# Substitutions in a nanobody designed against ACIAD1132

The target was the UPF0102 protein ACIAD1132, and the binder was a 116-residue nanobody.

Target sequence: MPDMKPVQDIHAHHLGKWAENQALNILQANGFKLVIRNFHSRVGEIDLIVAKADELIFVEVKARTLGSYAAANEVLLVSQQRKIIKTAQYFLNRYPDYQQFYCRFDVICFDFPHKIAKTVQQDFSKLRYDQQWIENAFTL

Starting nanobody: EVQLVESGGGQVETGGSLRLSCQASGSEPPVVVDAWFRQRPGKEREFVATISVKSNRKTYGSSVKGRFTISRDNAKSTVYLQMNSLKPEDTAVYYCYAQFEYQQSWGQGTQVTVSS

Predicted starting complex, target first:
């Protein structure tokens, strides 16, 4: 069997990267500075880590093309939340200067009400979408 | 739908100054934040300055702090970026940005070129 990714995986990757960039723009426009992007640990990853004053935010970014509000409302399964929390602990252990910061976990969502045509290079910024910044989406 | 239109770009020598303007038009929901971003040649878009409408707090990127000033004229729905002591590395397309409650909007960009 050839080990090739489906075409839709390629388009989902482009949308995901766009969404991460937009989320960073939102955070920076609100005075947060980027600490690190795509922080990986053995047990998971965190899309964006940002700081402002003595506050440190671990941010998960989601982009969806069809609204499944139940899946979006659960935002993250408990198992996914635990992976993000463990990854945040790895971050704090590696970068101990942040251990005195007030930490929280946020989610930034981008919801497109239509299917996105995969045959055209899309400037997602020109499409209609709804954005949400959910502060304290889950706690320790 | 909101349209953001930048103006004031152009060419200037090192050490010079420019003032960018951004005016919103169309059906405008309440603005939460106005900001300026830029895209230098071969680089991704980067943050320059922001102003919170509610608190009037201003924040700047480290490379422009002390040289650039953001301001807002609420009566005219216009945001300004005063750029002083310009350097060749400030050469970029500058974008106006507005954040609303449920969406963000970008201007078309204006070119700033700083010659040695």
């Amino acid at each position: 069997m050839p080990d090739m990714k489906p075409v839709q995986d390629i388009h989902a990757h482009h949308l995901g990267k766009w969404a991460e960039n937009q989320a960073l723009n939102i955070l920076q426009a609100n005075g947060f500075k980027l600490v690190i992007r795509n922080f990986h640990s053995r047990v998971g990853e965190i899309d964006l880590i940002v700081a402002k004053a003595d506050e440190l935010i671990f941010v998960e970014v989601k982009a969806r093309t069809l609204g499944s509000y139940a899946a979006a409302n659960e935002v993250l399964l408990v198992s996914q939340q635990r992976k993000i929390i463990k990854t945040a602990q790895y971050f704090l252990n590696r970068y101990p200067d942040y251990q005195q910061f007030y930490c929280r976990f946020d989610v930034i969502c981008f919801d497109f009400p239509h299917k996105i045509a995969k045959t055209v290079q899309q400037d997602f910024s020109k499409l209609r979408y709804d954005q949400q910044w959910i502060e304290n989406a889950f706690t320790l | 739908e909101v349209q953001l239109v930048e103006s004031g770009g152009g060419q200037v020598e090192t050490g010079g100054s420019l003032r960018l303007s951004c005016q919103a038009s169309g059906s405008e929901p309440p603005v939460v934040v106005d900001a300026w971003f830029r895209q230098r040649p071969g680089k991704e878009r980067e943050f320059v300055a922001t102003i919170s409408v509610k608190s009037n707090r201003k924040t700047y990127g480290s490379s422009v702090k002390g040289r650039f000033t953001i301001s807002r004229d609420n009566a005219k729905s216009t945001v300004y970026l005063q750029m002083n002591s310009l350097k060749p590395e400030d050469t970029a397309v500058y974008y106006c940005y507005a954040q609303f409650e449920y969406q963000q909007s970008w201007g078309q960009g204006t070119q700033v070129t700083v010659s040695s």

The site comprised a helical stretch of the target from K17 to N30, the adjoining G31 and K33, and a second segment from S125 to Q132 that ends in a strand. Residues are numbered sequentially along each chain, not by an antibody scheme.

All structures and binding outcomes here were computed rather than measured. A script chose the substitutions, and each variant was compared with its parent, the best design up to that point.

## E101K and Y102R

The E101K and Y102R changes in CDR3 were predicted to help binding. The starting nanobody could not be placed reliably on the target. In the variant, R102 formed a salt bridge with target D130 and a backbone-to-backbone hydrogen bond with Q131, while K101 only grazed Q131. A more positive loop plausibly suited the acidic D130, although neither substitution was tested alone. This variant became the parent.

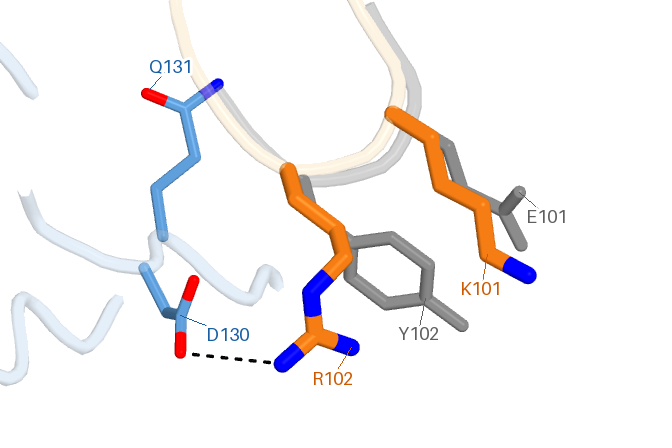
Y102R and E101K beside target D130 and Q131, with old side chains in gray, new ones in orange and target residues in blue. The close-ups each come from a single predicted structure, whose polar contacts are dashed; only those that persist from model to model count as bonds in the text.

## T50F and F100I

With T50F and F100I, the modelled association seemed to deteriorate sharply. In the parent, CDR2 residue T50 had rested against target A29 and hydrogen-bonded to its backbone, while F100 in CDR3 had brushed Q131. The variant had no dependable placement. Phenylalanine is bulkier than threonine and lacks its hydroxyl, which makes T50F the likelier cause. Both substitutions were discarded.

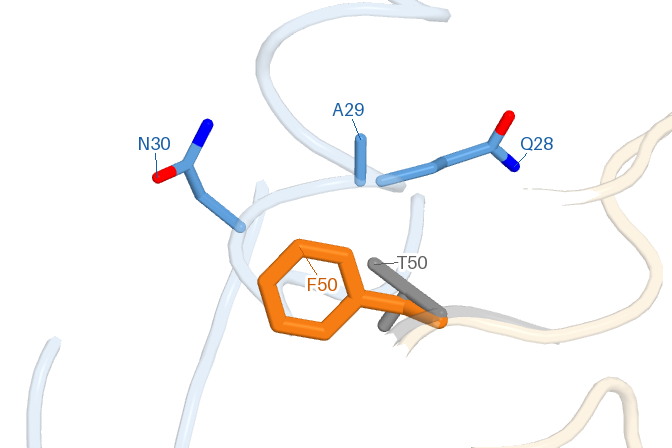
T50F near target Q28, A29 and N30, with the variant laid onto the parent's pose.

## T50Y and Q99S

T50Y with Q99S was predicted to be very harmful to binding. The model no longer settled on a binding position. Tyrosine has a hydroxyl, but probably too far out to replace the bond from T50 to target A29. In CDR3, serine may have been too short to reproduce the hydrogen bond from Q99 to target N30. The parent was retained.

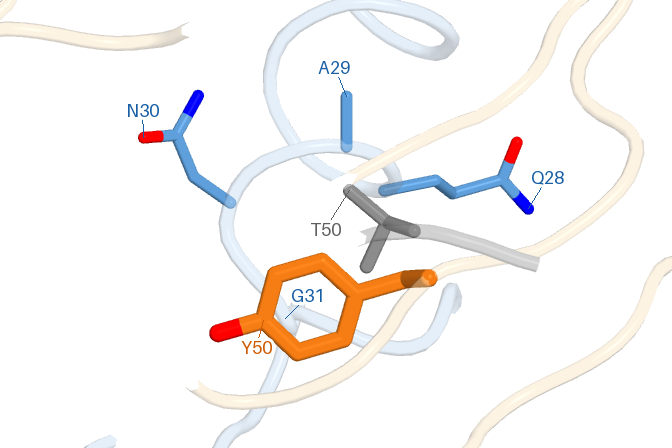
T50Y near target Q28, A29, N30 and G31.

## T59V and R102F

In the presence of T59V and R102F, predicted binding appeared greatly diminished. CDR2 residue T59 had only skimmed target G31, whereas R102 had engaged D130 and Q131. With both replaced, the complex became uncertain. Phenylalanine offers nothing polar to this polar strand, a possible explanation, though valine also removed a hydroxyl. Neither was kept.

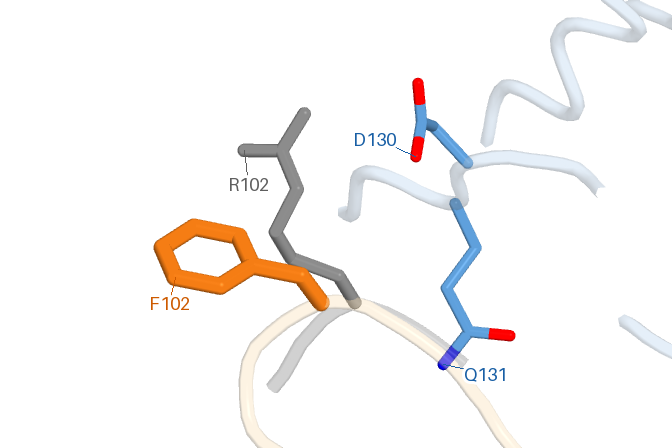
R102F beside target D130 and Q131.

## Y97L and Q103D

Relative to the parent, the variant with Y97L and Q103D was expected to bind far worse. These CDR3 positions had lain against target A29 and Y129, respectively, and the variant could not be positioned with any certainty. Leucine may have covered the helix less well than a flat ring, and aspartate may have been repelled by target D130. The pair was dropped.

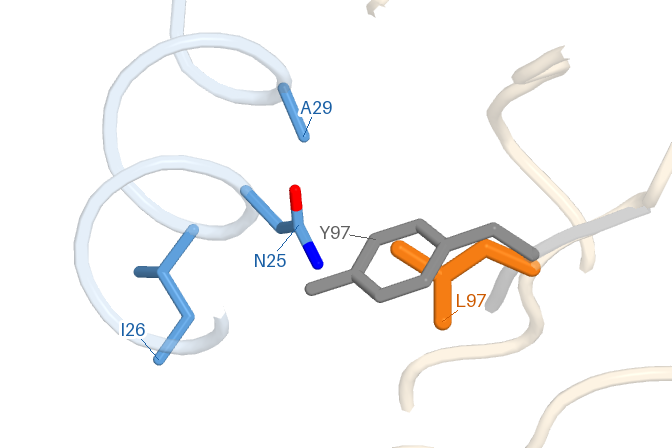
Y97L near target N25, I26 and A29, with the variant superimposed on the parent's pose.

## V32I and K58T

V32I in CDR1 and K58T in CDR2 together helped predicted binding. Neither position touched the target consistently, before or after, so direct contacts did not explain the gain. The neighboring binder residue T59 now settled against target G31, perhaps through a small adjustment of the loop. Both substitutions were carried forward.

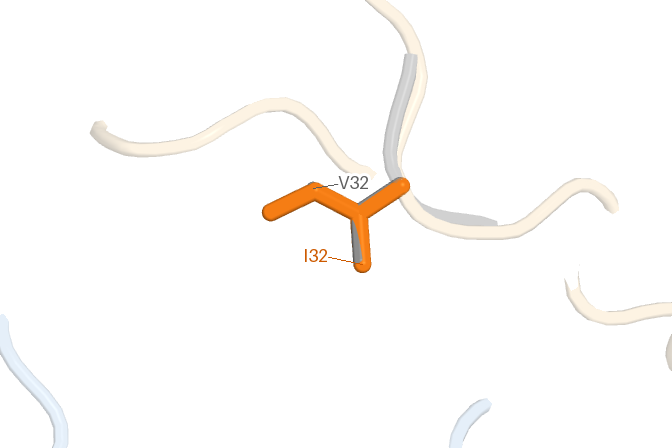
V32I, with no target residue close enough to be drawn.

## R102G and Q104V

With R102G and Q104V in CDR3, the computed association seemed to weaken. In this parent, R102 had kept its backbone bond to target Q131, though not the salt bridge, and Q104 had hydrogen-bonded to Q22 and leaned on I26. The variant adopted a different pose, with G102 making no lasting contact and V104 lying against target L140. Glycine's flexibility may have loosened the backbone pairing. The parent stayed.

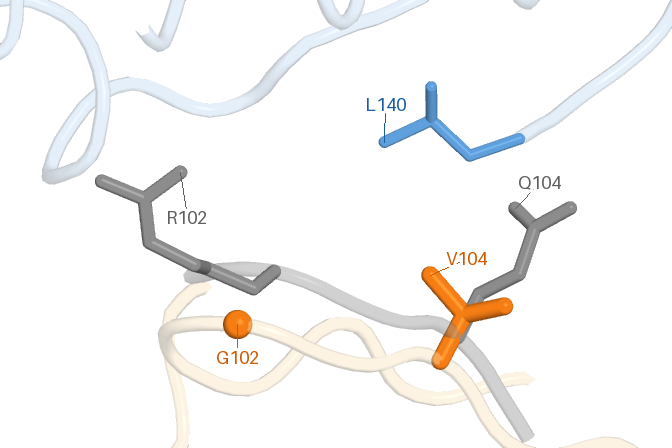
Q104V and R102G with target L140, the parent being laid onto the new pose.

## D34M, Q103T and Q104A

The combination of D34M, Q103T and Q104A was predicted to be highly beneficial for binding. CDR1 position 34 had no stable target contact as either residue. T103 grazed target Y129 and Q131, as Q103 had, and A104 gave up the contacts with Q22 and I26 to brush the same pair.

Meanwhile, binder R102 regained its salt bridge with target D130. Smaller neighbors may have let CDR3 seat better, or methionine may have improved packing within the nanobody, but these effects could not be separated. All three substitutions entered the parent.

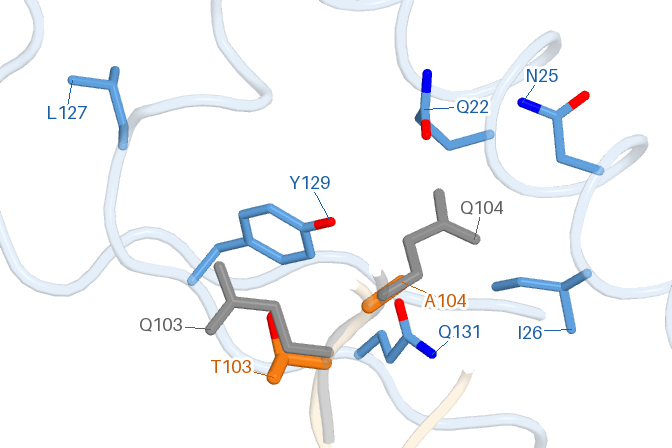
Q104A and Q103T among target Q22, N25, I26, L127, Y129 and Q131.

## V33I and Y97W

In the presence of V33I and Y97W, modelled binding appeared unaffected. Both original residues had rested on target A29. I33 in CDR1 now also reached N30, and W97 also reached I26, but the backbone of binder Y60 lost a hydrogen bond to target K33. That loss may have offset the broader packing, and the parent was unchanged.

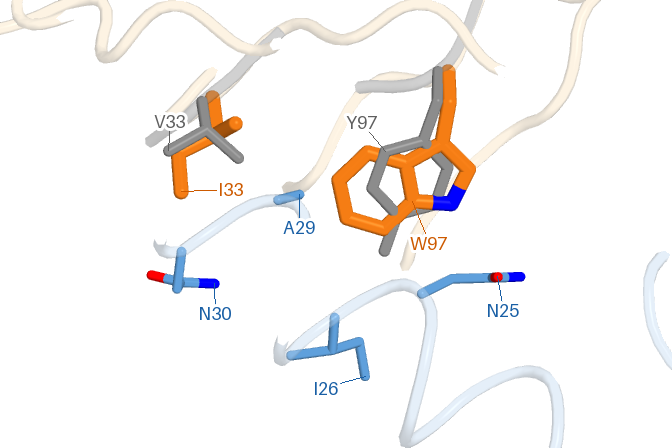
Y97W and V33I against target N25, I26, A29 and N30.

## V33P, Y97F and F100M

The variant with V33P, Y97F and F100M was expected to bind about as well as the parent. P33 shifted from target A29 to N30, F97 spread across N25, I26 and A29, and the backbone of M100 hydrogen-bonded to Q131.

Elsewhere, binder A35 met target A29, and T59 moved from G31 to K33. Binder Y60 lost its bond to that lysine, while binder K65 came close to it, bringing like charges together. Gains and losses apparently cancelled, and the variant was set aside.

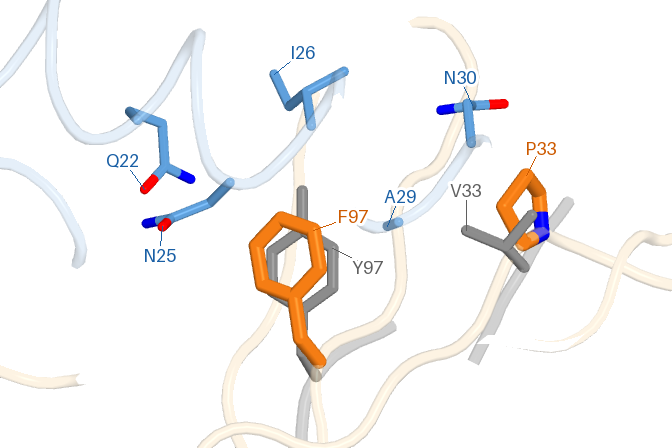
Y97F and V33P against target Q22, N25, I26, A29 and N30.

## T58P and Q99N

The T58P and Q99N changes were predicted to hurt binding. The shorter N99 hydrogen-bonded to target Q131 instead of N30, suggesting that glutamine's length mattered. Position 58 remained without a persistent contact, but binder T59 came away from target G31, possibly because proline constrained CDR2. Neither substitution was adopted.

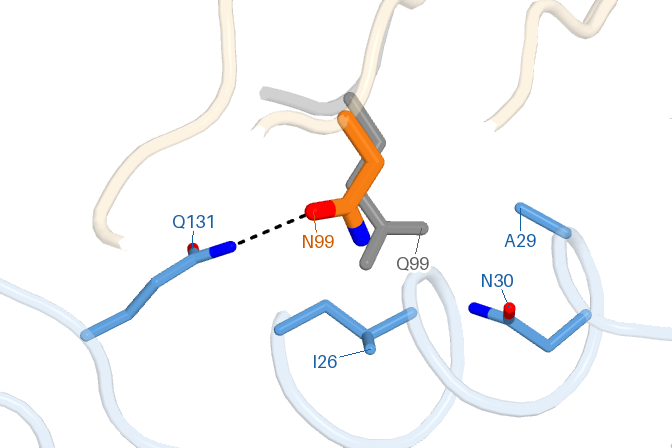
Q99N among target I26, A29, N30 and Q131.

## V33K and T103L

With V33K and T103L, the modelled association seemed to deteriorate severely. Binder V33 had sat against target A29, and T103 had lightly touched Y129 and Q131. No convincing complex emerged for the variant. A charged lysine probably fitted poorly against alanine's methyl group, although the nonpolar leucine may also have contributed. The parent was kept.

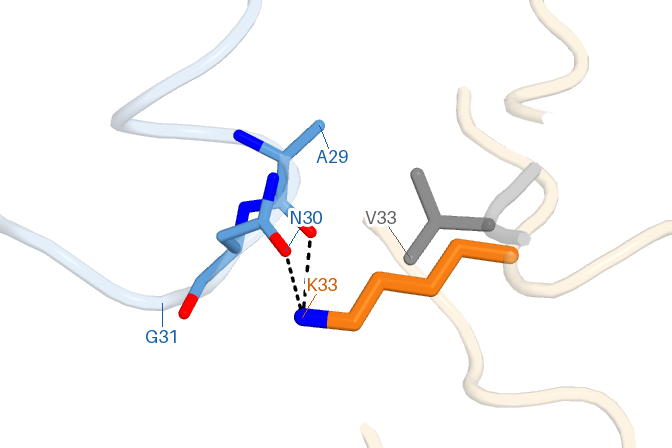
V33K near target A29, N30 and G31.

## T50Y and T103Q

For predicted binding, T50Y with T103Q was strongly detrimental. The nanobody took up a different pose. Y50 left target A29, hydrogen-bonding to D54 and E55 and pressing against E55 and the target's own Y102. Q103 exchanged its faint contacts with target Y129 and Q131 for equally faint ones with Q89 and L140. Earlier parents had accommodated Q103, so tyrosine was the more probable cause. The variant was rejected.

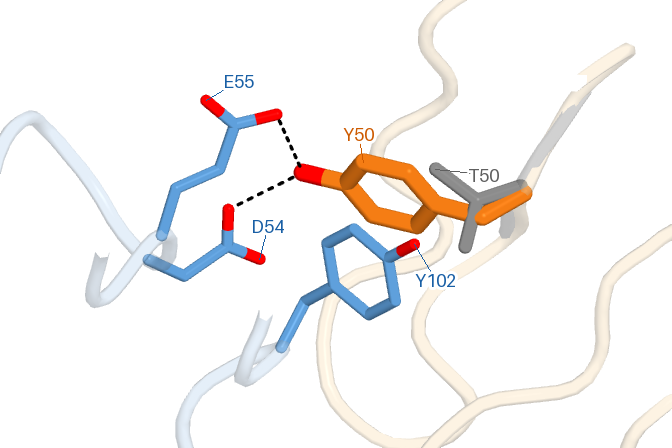
T50Y with target D54, E55 and Y102, the parent being laid onto the new pose.

## R57T and T103S

In the presence of R57T and T103S, computed binding appeared essentially unchanged. CDR2 position 57 did not engage the target steadily in either form. S103 made a backbone hydrogen bond to target Q131, which T103 had only grazed, but this brought no clear advantage. Either small hydroxyl side chain seemed acceptable, and the parent remained.

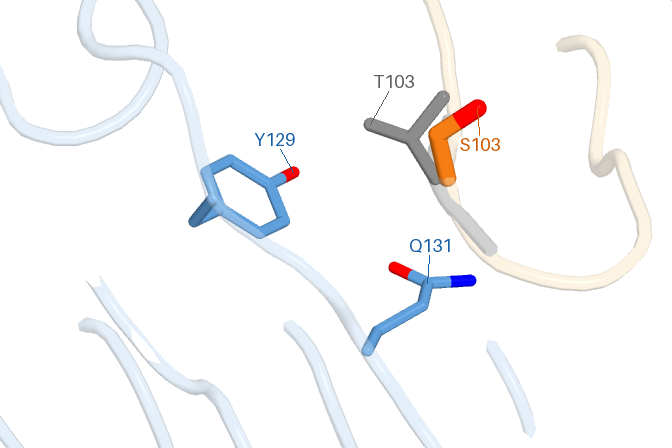
T103S beside target Y129 and Q131.

## T50W and T103V

Relative to the parent, the variant with T50W and T103V was predicted to bind much worse. It had no credible placement, so the contacts of T50 with target A29 and of T103 with Y129 and Q131 could not be followed. Valine may have played a part, but every aromatic tried at position 50 had accompanied a large loss, suggesting little room there. Both were discarded.

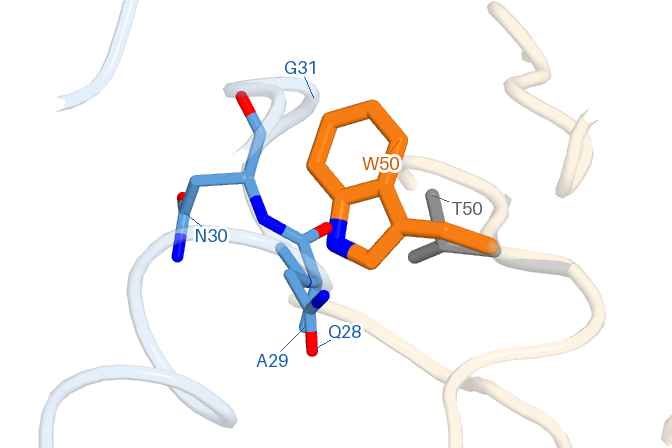
T50W near target Q28, A29, N30 and G31, with the variant laid onto the parent's pose.

## Y97F and F100M

The Y97F and F100M changes helped binding in the model. F97 preserved the packing against target A29 and added I26, while M100 skimmed Q131 just as F100 had. A ring without a hydroxyl may have suited these nonpolar helix residues better, though methionine's share was unknown. The same pair had been neutral alongside V33P, implying that proline had cancelled its benefit. This variant became the parent.

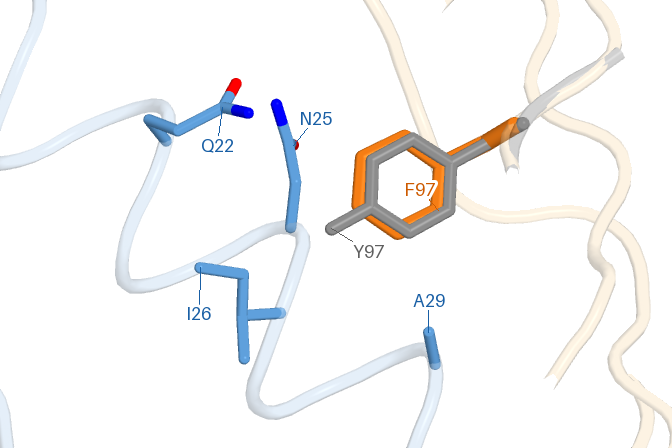
Y97F against target Q22, N25, I26 and A29.

## T59H and R102H

With T59H and R102H, the predicted association seemed to hold. H59 lay against target G31 as threonine had. H102 lost the salt bridge to D130 but kept the backbone pairing with Q131 and added a hydrogen bond to that residue's backbone. The backbone of binder M100 also bonded to Q131. These bonds may have compensated for the salt bridge, but with no net gain the parent stood.

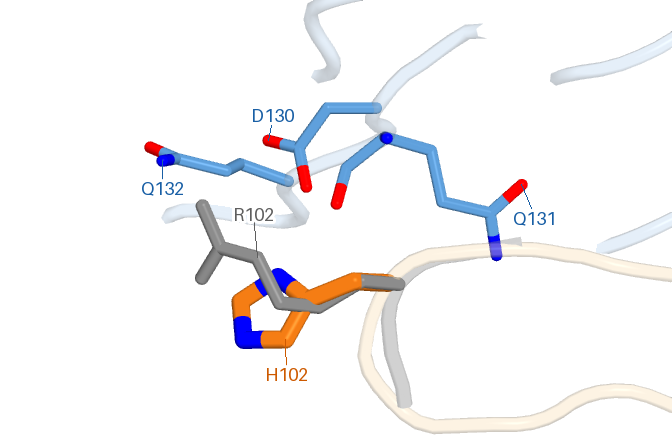
R102H beside target D130, Q131 and Q132.

## The resulting design

The best design overall carried V32I, D34M, K58T, Y97F, F100M, E101K, Y102R, Q103T and Q104A. It was predicted to bind far better than the starting nanobody, with a confidently modelled interface.

Final nanobody: EVQLVESGGGQVETGGSLRLSCQASGSEPPVIVMAWFRQRPGKEREFVATISVKSNRTTYGSSVKGRFTISRDNAKSTVYLQMNSLKPEDTAVYYCFAQMKRTASWGQGTQVTVSS

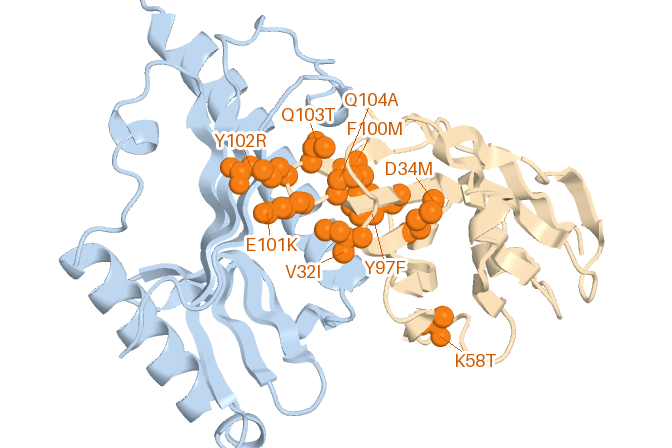
The whole final complex, with the target in pale blue, the binder in pale orange and side chains that differ from the start as orange spheres.

## What this target wants from a binder

Along the target's helix, the predictions favored a close fit around A29. This came from a compact nonpolar residue at binder position 33, an aromatic ring at 97 that also covered I26, and threonine at 50 bonding to the backbone of A29. Binder Q99 reached target N30, and T59 rested on G31.

At the target's strand, they favored backbone hydrogen bonds from binder positions 102 and 103 to Q131. Arginine at 102 added a salt bridge to D130, although histidine was tolerated alongside H59. Threonine or serine suited 103, with alanine beside it at 104.

The unchanged framework completed the modelled interface. Binder F37 and W106 lay against target N25, W106 hydrogen-bonded to Q22, F47 met Q28, and E44 formed a salt bridge with K17.

The predictions argued most consistently against aromatic residues at binder position 50. They also disfavored variants with lysine at 33, leucine at 97, a shortened side chain at 99, glycine or phenylalanine at 102, or an acidic or nonpolar residue at 103. Each of these came with another substitution, so their individual costs remain inferences.